The target is a DUF4404 family protein from Amycolatopsis, or possibly one domain of it.

Target sequence: MGDRFDLRGAHVSGSAVGSHSRVYHQSGPGLPVADLLAALAAARADIVAAAPEADRDEVRAEVGKIEEELQRDTPRGTVVANRWQTVTTVVGAISEPLVKITELITKLFG

The site is mostly helical. It includes the target's charged Glu58, Glu62 and Lys65, a largely polar stretch from Gly77 to Val90, a loop carrying Gly92 to Ile94, and a more hydrophobic stretch leading to the terminal Gly110. The binder is an 80-residue minibinder that meets this surface with three helices.

Starting binder sequence: MKKKKKKDDDDDDDELDELLEEAVSSGNDEKYIKYMKVFAKKRAKKAGGEEAAEKVLKRVKRAFALFKPLYEVLRKKKNQ

Folding the sequences together gives this model.
């Protein structure tokens, strides 16, 4: 017979307390932060490779700064946007990953 | 080659962050234009030559077209 999670795991809905009330304490409807971080991780190698070789360290660093900012309790939209503006400028070519990430940033801070 | 960016790079990031924040907070088109001009100037200066700067400025213009909807969202959020 299985071990039923009702006894312990079920408290997860209640004790996970953070299920929605903690997550939304401040403002936001869910954090699409995970979606944005996943999109950045999936596109990272392509974004870096699209940059001129001399600028790849800068692009890598800027993406990292965006990822660090996104992990703050309250990420600052201007900081993320400014770093992303640098990335899109250095890469130059506007591709689907850049458009998608821009849309995700817009959603997160909209 | 792996010569560091120097502390000036951090100051540049702070300046651009402040300029964008001023544009966002005020909703003032002149502040947004100033942010764009300072951003472009700094990128062109990093390019190190006239031809490279011209290529960078073309990239800056393209990037700002993509950036504009994001700026509008940030501005509207502050207006709330």
């Amino acid at each position: 017979m299985g071990d039923r999670f009702d006894l312990r795991g079920a408290h997860v809905s209640g004790s996970a307390v953070g299920s929605h009330s903690r997550v939304y304490h401040q403002s936001g409807p869910g954090l699409p932060v995970a979606d944005l971080l996943a999109a950045l991780a999936a596109a990272r190698a392509d974004i870096v490779a699209a940059a001129p070789e001399a600028d790849r360290d800068e692009v890598r660093a800027e993406v990292g700064k965006i990822e660090e900012e996104l992990q703050r309790d309250t990420p600052r939209g201007t900081v993320v946007a400014n770093r992303w503006q640098t990335v899109t400028t250095v890469v130059g070519a506007i591709s689907e990953p850049l458009v998608k990430i821009t849309e995700l940033i817009t959603k997160l801070f909209g | 080659m792996k010569k560091k960016k120097k502390k000036d790079d951090d100051d540049d990031d702070d300046e651009l962050d402040e300029l964008l924040e001023e544009a966002v907070s005020s909703g003032n088109d002149e502040k947004y234009i100033k942010y764009m001009k300072v951003f472009a100037k700094k990128r062109a200066k990093k390019a190190g030559g006239e031809e490279a700067a011209e290529k960078v400025l073309k990239r800056v213009k393209r990037a700002f077209a993509l950036f504009k909807p994001l700026y509008e969202v940030l501005r509207k959020k502050k207006n709330q």

All structures here are models, and all effects on binding are predictions drawn from them, not measurements.

## Trial 1: L20K

L20K, in binder helix 1, gives a large predicted loss. Leu20 packs against the target's Thr78 and Asn82, whereas the lysine variant cannot be placed on the target with confidence. Burying a charge in this spot is probably costly, but without a reliable pose that remains an inference.

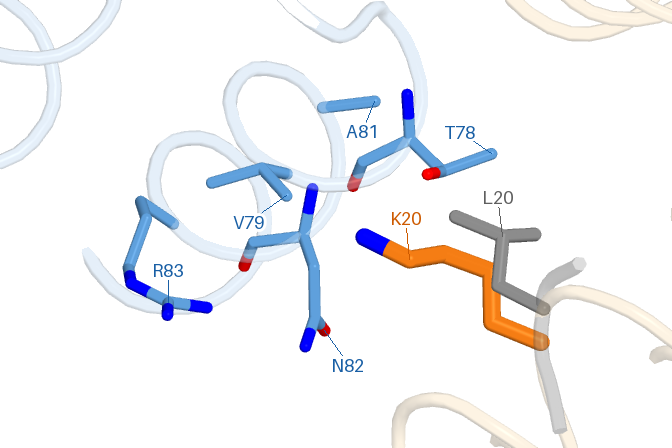
L20K laid onto the earlier pose near target Thr78 and Asn82, with the old side chain gray, the new one orange and target residues blue. The close-ups each come from a single predicted structure, whose polar contacts are dashed; some don't hold up in repeat predictions, and the text doesn't count them.

## Trial 2: D13N

D13N, also in helix 1, is predicted to be neutral. Asp13 forms a salt bridge with the target's Lys65 but sits near the like-charged Glu62. Asparagine removes both interactions and still rests against the target's Arg83, so attraction and repulsion may roughly cancel. Asp13 stays.

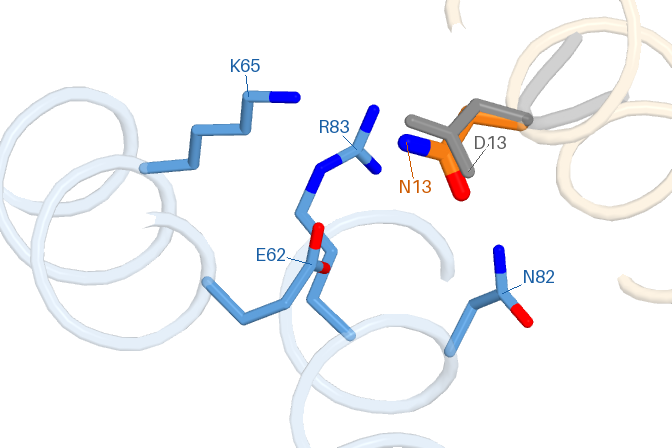
D13N beside target Glu62, Lys65 and Arg83.

## Trial 3: R59V

In helix 3, R59V is predicted to be strongly deleterious. Arg59 touches the target's Thr89 and Gly92 and hydrogen bonds to the Val90 backbone. Valine, short and nonpolar, keeps only Thr89.

Other contacts shift too. Binder Arg43 gains a salt bridge to target Asp55, while binder Ala63 leaves Thr88 and Thr89, and binder Glu21 loses its hydrogen bond to Thr78. Arginine's reach may help hold the binder in position.

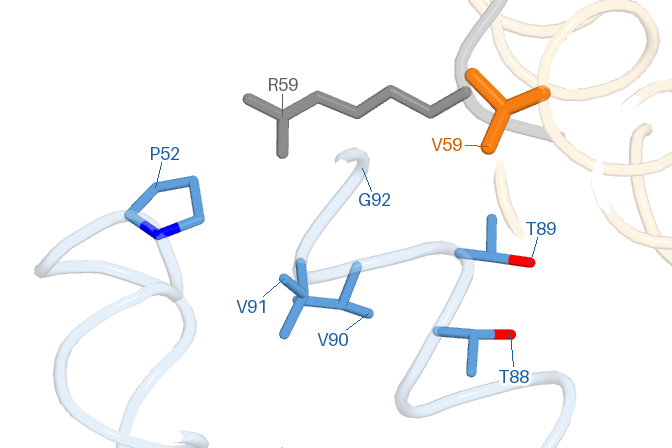
R59V near target Thr89, Val90 and Gly92.

## Trial 4: L74A

A large predicted loss follows from L74A, near the end of helix 3. Leu74 lies against the target's Gly77 and Phe109, but alanine makes no consistent contact. A methyl group seems too short to reach this nonpolar patch.

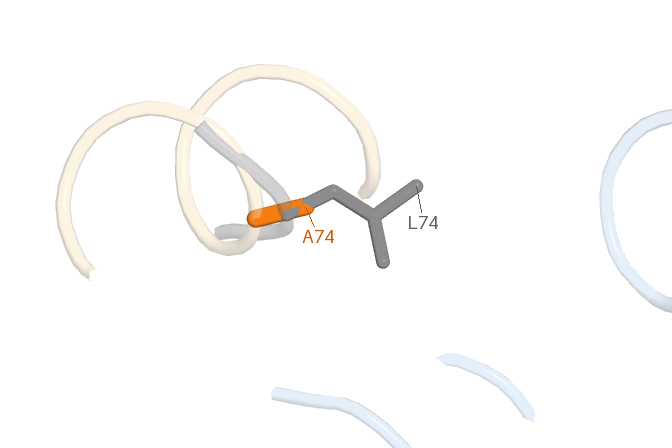
L74A, with the old binder laid onto the new pose and no target residue close enough to draw.

## Trial 5: D17Y

D17Y, in helix 1, is predicted to be highly deleterious. Asp17 touches the target's Val79, hydrogen bonds to Asn82 and forms a salt bridge with Arg83. The tyrosine variant has no dependable binding arrangement. A bulky, uncharged ring is unlikely to replace a compact carboxylate in this polar network.

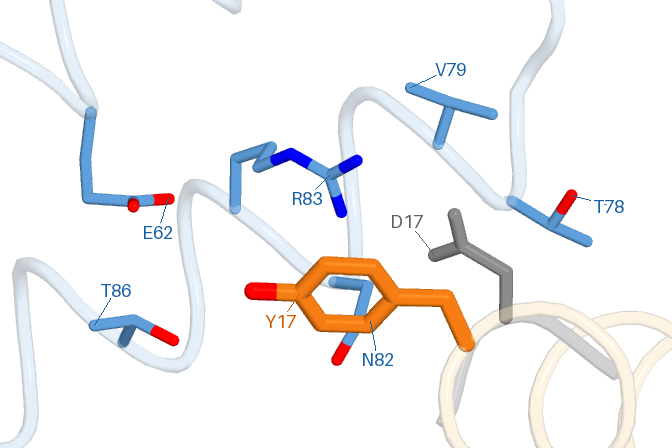
D17Y laid onto the earlier pose near target Val79, Asn82 and Arg83.

## Trial 6: F39H

In helix 2, F39H brings a predicted loss. Phe39 covers the target's Gln85, Thr86 and Thr89. Histidine still packs on Gln85 and Thr89, and now hydrogen bonds to Thr86. That bond apparently does not compensate for a smaller, more polar ring. Threonines carry methyl groups, so even a polar-looking surface can suit a hydrophobic partner.

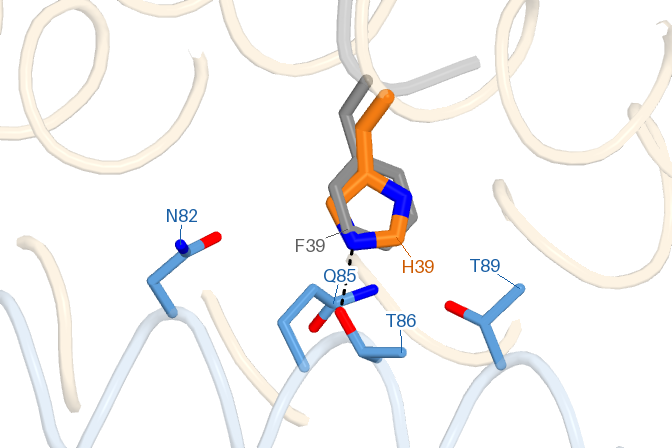
F39H against target Gln85, Thr86 and Thr89.

## Trial 7: A63G

A63G, in helix 3, is predicted to be deleterious. Ala63 fits against the target's Thr88 and Thr89, while glycine only grazes these and Gln85. Removing the methyl probably loosens the packing, and glycine's flexibility may also destabilize the helix.

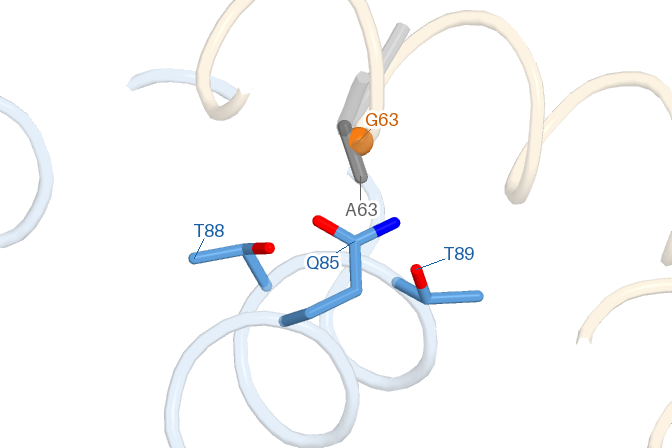
A63G facing target Gln85, Thr88 and Thr89.

## Trial 8: R62Y

R62Y, in helix 3, yields a predicted loss. Binder Arg62 leans on Ile94 in the target's loop, whereas tyrosine makes only glancing contact with Gly92 and Ile94. A broad, rigid ring may fit this loop less well than an aliphatic chain.

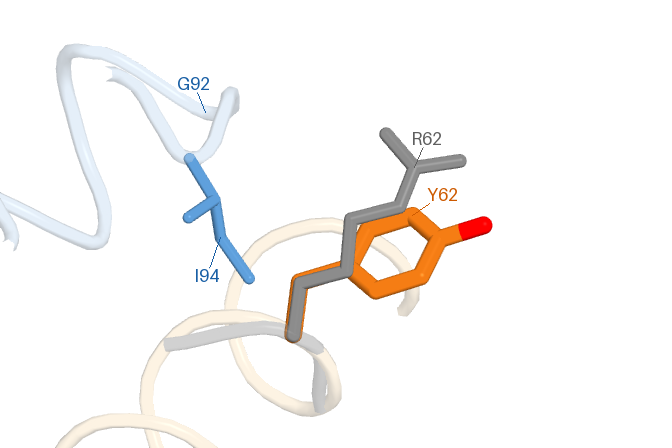
R62Y beside target Gly92 and Ile94.

## Trial 9: L70Y

Further along helix 3, L70Y is predicted to be deleterious. Leucine and tyrosine both pack against the target's Ala81, Ile105 and Thr106, so these contacts do not explain the result. Binder Leu74 trades target Gly77 for Gly110, suggesting that the larger ring may nudge the helix.

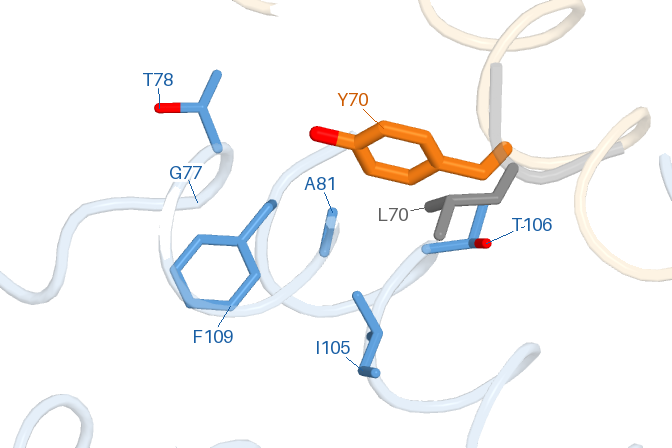
L70Y near target Ala81, Ile105 and Thr106, with the old binder laid onto the new pose.

## Trial 10: F64V

The helix 3 edit F64V is predicted to be neutral. Phe64 touches the target's Gln85, while valine has no lasting contact with the target. The ring evidently adds little here, which shows that a residue can sit in an interface without carrying it. Phe64 is retained.

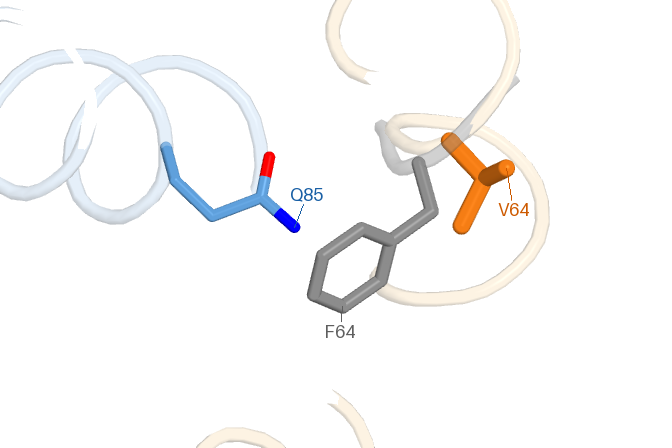
F64V near target Gln85.

## Trial 11: L70I

L70I produces a predicted gain. Isoleucine keeps leucine's contacts with the target's Ala81, Ile105 and Thr106 and adds Thr102, while binder Leu74 now also touches target Thr78. The two side chains are isomers, so shape is the likely cause: branching nearer the backbone seems to fill this space better, without tyrosine's bulk. The variant becomes the best design so far.

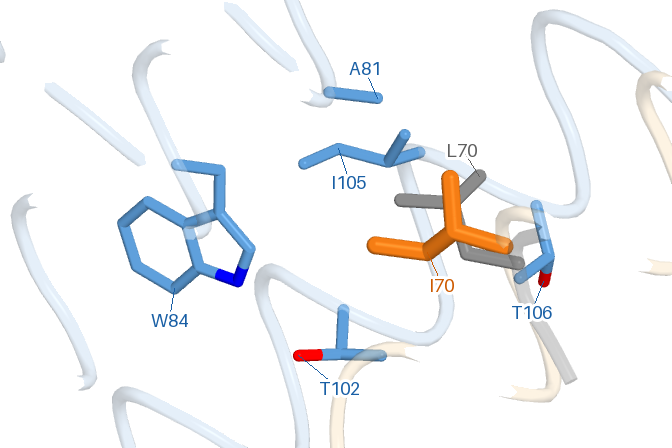
L70I among target Ala81, Thr102, Ile105 and Thr106.

## Trial 12: R62Y

Made on the design with Ile70, R62Y is again a predicted loss. Here binder Arg62 hydrogen bonds to the target's Gly92 backbone as well as touching Ile94. Tyrosine lies across Gly92, Ala93 and Ile94 without that bond, and binder Glu21 stops packing on target Thr78. Wider contact with the loop evidently need not mean a better fit.

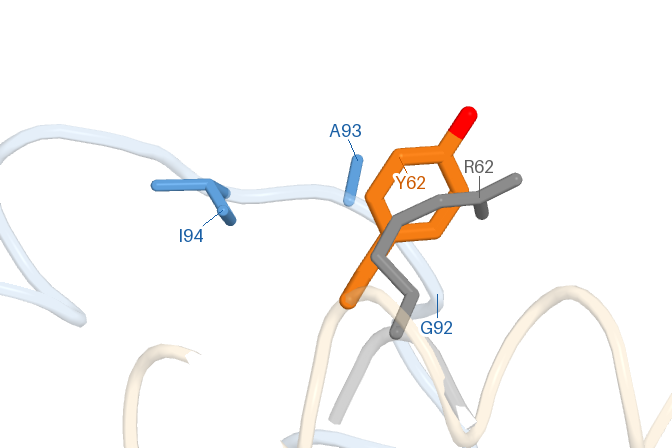
R62Y along target Gly92, Ala93 and Ile94.

## Trial 13: L74M

L74M is predicted to be beneficial. Leu74 contacts the target's Gly77, Thr78 and Phe109, and methionine exchanges Phe109 for Ala81, which binder Ile70 gives up. Binder Lys77 also gains a hydrogen bond to the backbone of target Gly110. The longer, flexible side chain may let this end of the helix settle more closely. Met74 joins Ile70 in the best design so far.

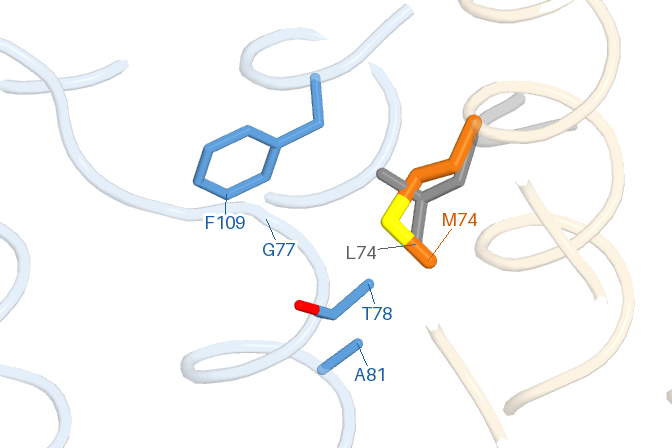
L74M near target Gly77, Thr78, Ala81 and Phe109.

## Trial 14: F67T

A predicted gain comes with F67T, in the middle of helix 3. Phe67 packs against the target's Ala81 and Gln85. Threonine leaves Ala81, touches Gln85 and Thr88, and hydrogen bonds to Gln85. Meanwhile binder Leu66 picks up target Val99, and binder Met74 moves from Ala81 to Phe109.

Both the hydrogen bond and the smaller size may help, and this edit cannot separate them. Thr67 is carried forward with Ile70 and Met74.

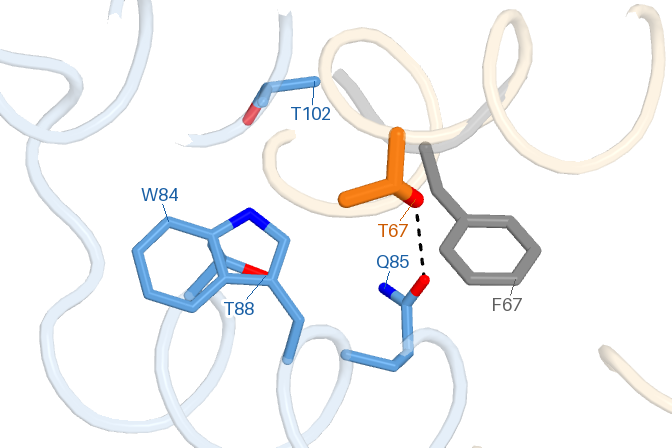
F67T near target Gln85 and Thr88, with the old binder laid onto the new pose.

## Trial 15: D17Q

D17Q results in a large predicted loss. Asp17 still engages the target's Val79, Asn82 and Arg83, but the glutamine variant, like the tyrosine one, finds no reliable pose. Glutamine can hydrogen bond, so polarity alone seems insufficient. Aspartate's charge, its short length, or both probably matter.

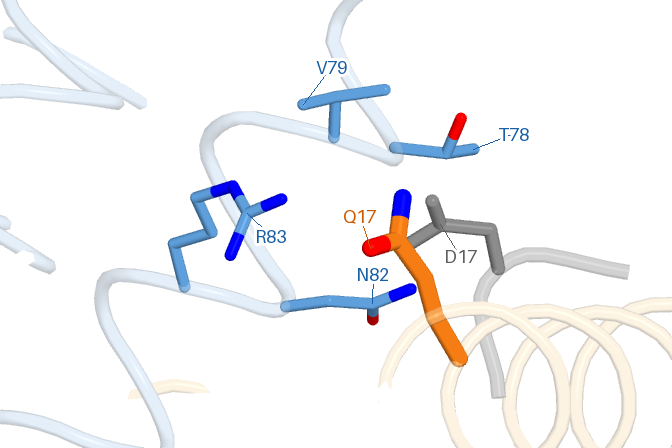
D17Q near target Val79, Asn82 and Arg83.

## Trial 16: R62I

R62I is predicted to be neutral. Isoleucine gives up arginine's hydrogen bond to the target's Gly92 backbone, keeps Ile94 and adds Ala93. Binder Met74 also loses target Thr78. Since the hydrogen bond appears replaceable, tyrosine's losses more likely reflect its shape. The best design so far keeps Arg62.

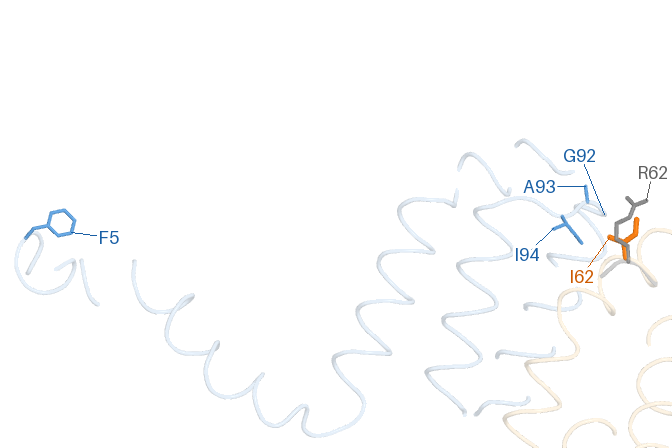
R62I beside target Gly92, Ala93 and Ile94.

## What this target wants

The best design overall combines F67T, L70I and L74M, all in helix 3. It shows a large predicted gain over the start, and its interface is modelled with confidence.

Final binder sequence: MKKKKKKDDDDDDDELDELLEEAVSSGNDEKYIKYMKVFAKKRAKKAGGEEAAEKVLKRVKRAFALTKPIYEVMRKKKNQ

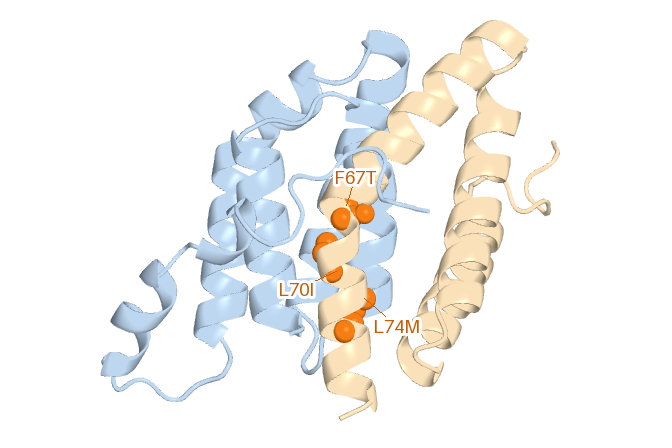
The final complex, with the target pale blue, the binder pale orange and the side chains changed by F67T, L70I and L74M as orange spheres.

On binder helix 1, the predictions favor Asp17 against the target's Asn82 and Arg83, and hydrophobic Leu20 against Thr78. On helix 2, they favor Phe39 over the target's Gln85, Thr86 and Thr89. Binder Arg43 and Lys46 form salt bridges with target Glu58, though no trial changes them.

On helix 3, they favor long Arg59 near the target's Gly92, the methyl of Ala63 against Thr88 and Thr89, and small, polar Thr67 at Gln85. Branched Ile70 suits the target's Thr102, Ile105 and Thr106, while flexible Met74 suits Gly77, Thr78 and Phe109. Binder positions 13, 62 and 64 tolerate asparagine, isoleucine and valine, respectively.

In the binder, the predictions argue against tyrosine or glutamine at 17, lysine at 20, histidine at 39, tyrosine at 62 or 70, and shortening the side chains at 59, 63 or 74. Overall, they favor a binder that preserves the polar network around the target's Asn82 and Arg83 and fits helix 3 closely to the surface by shape.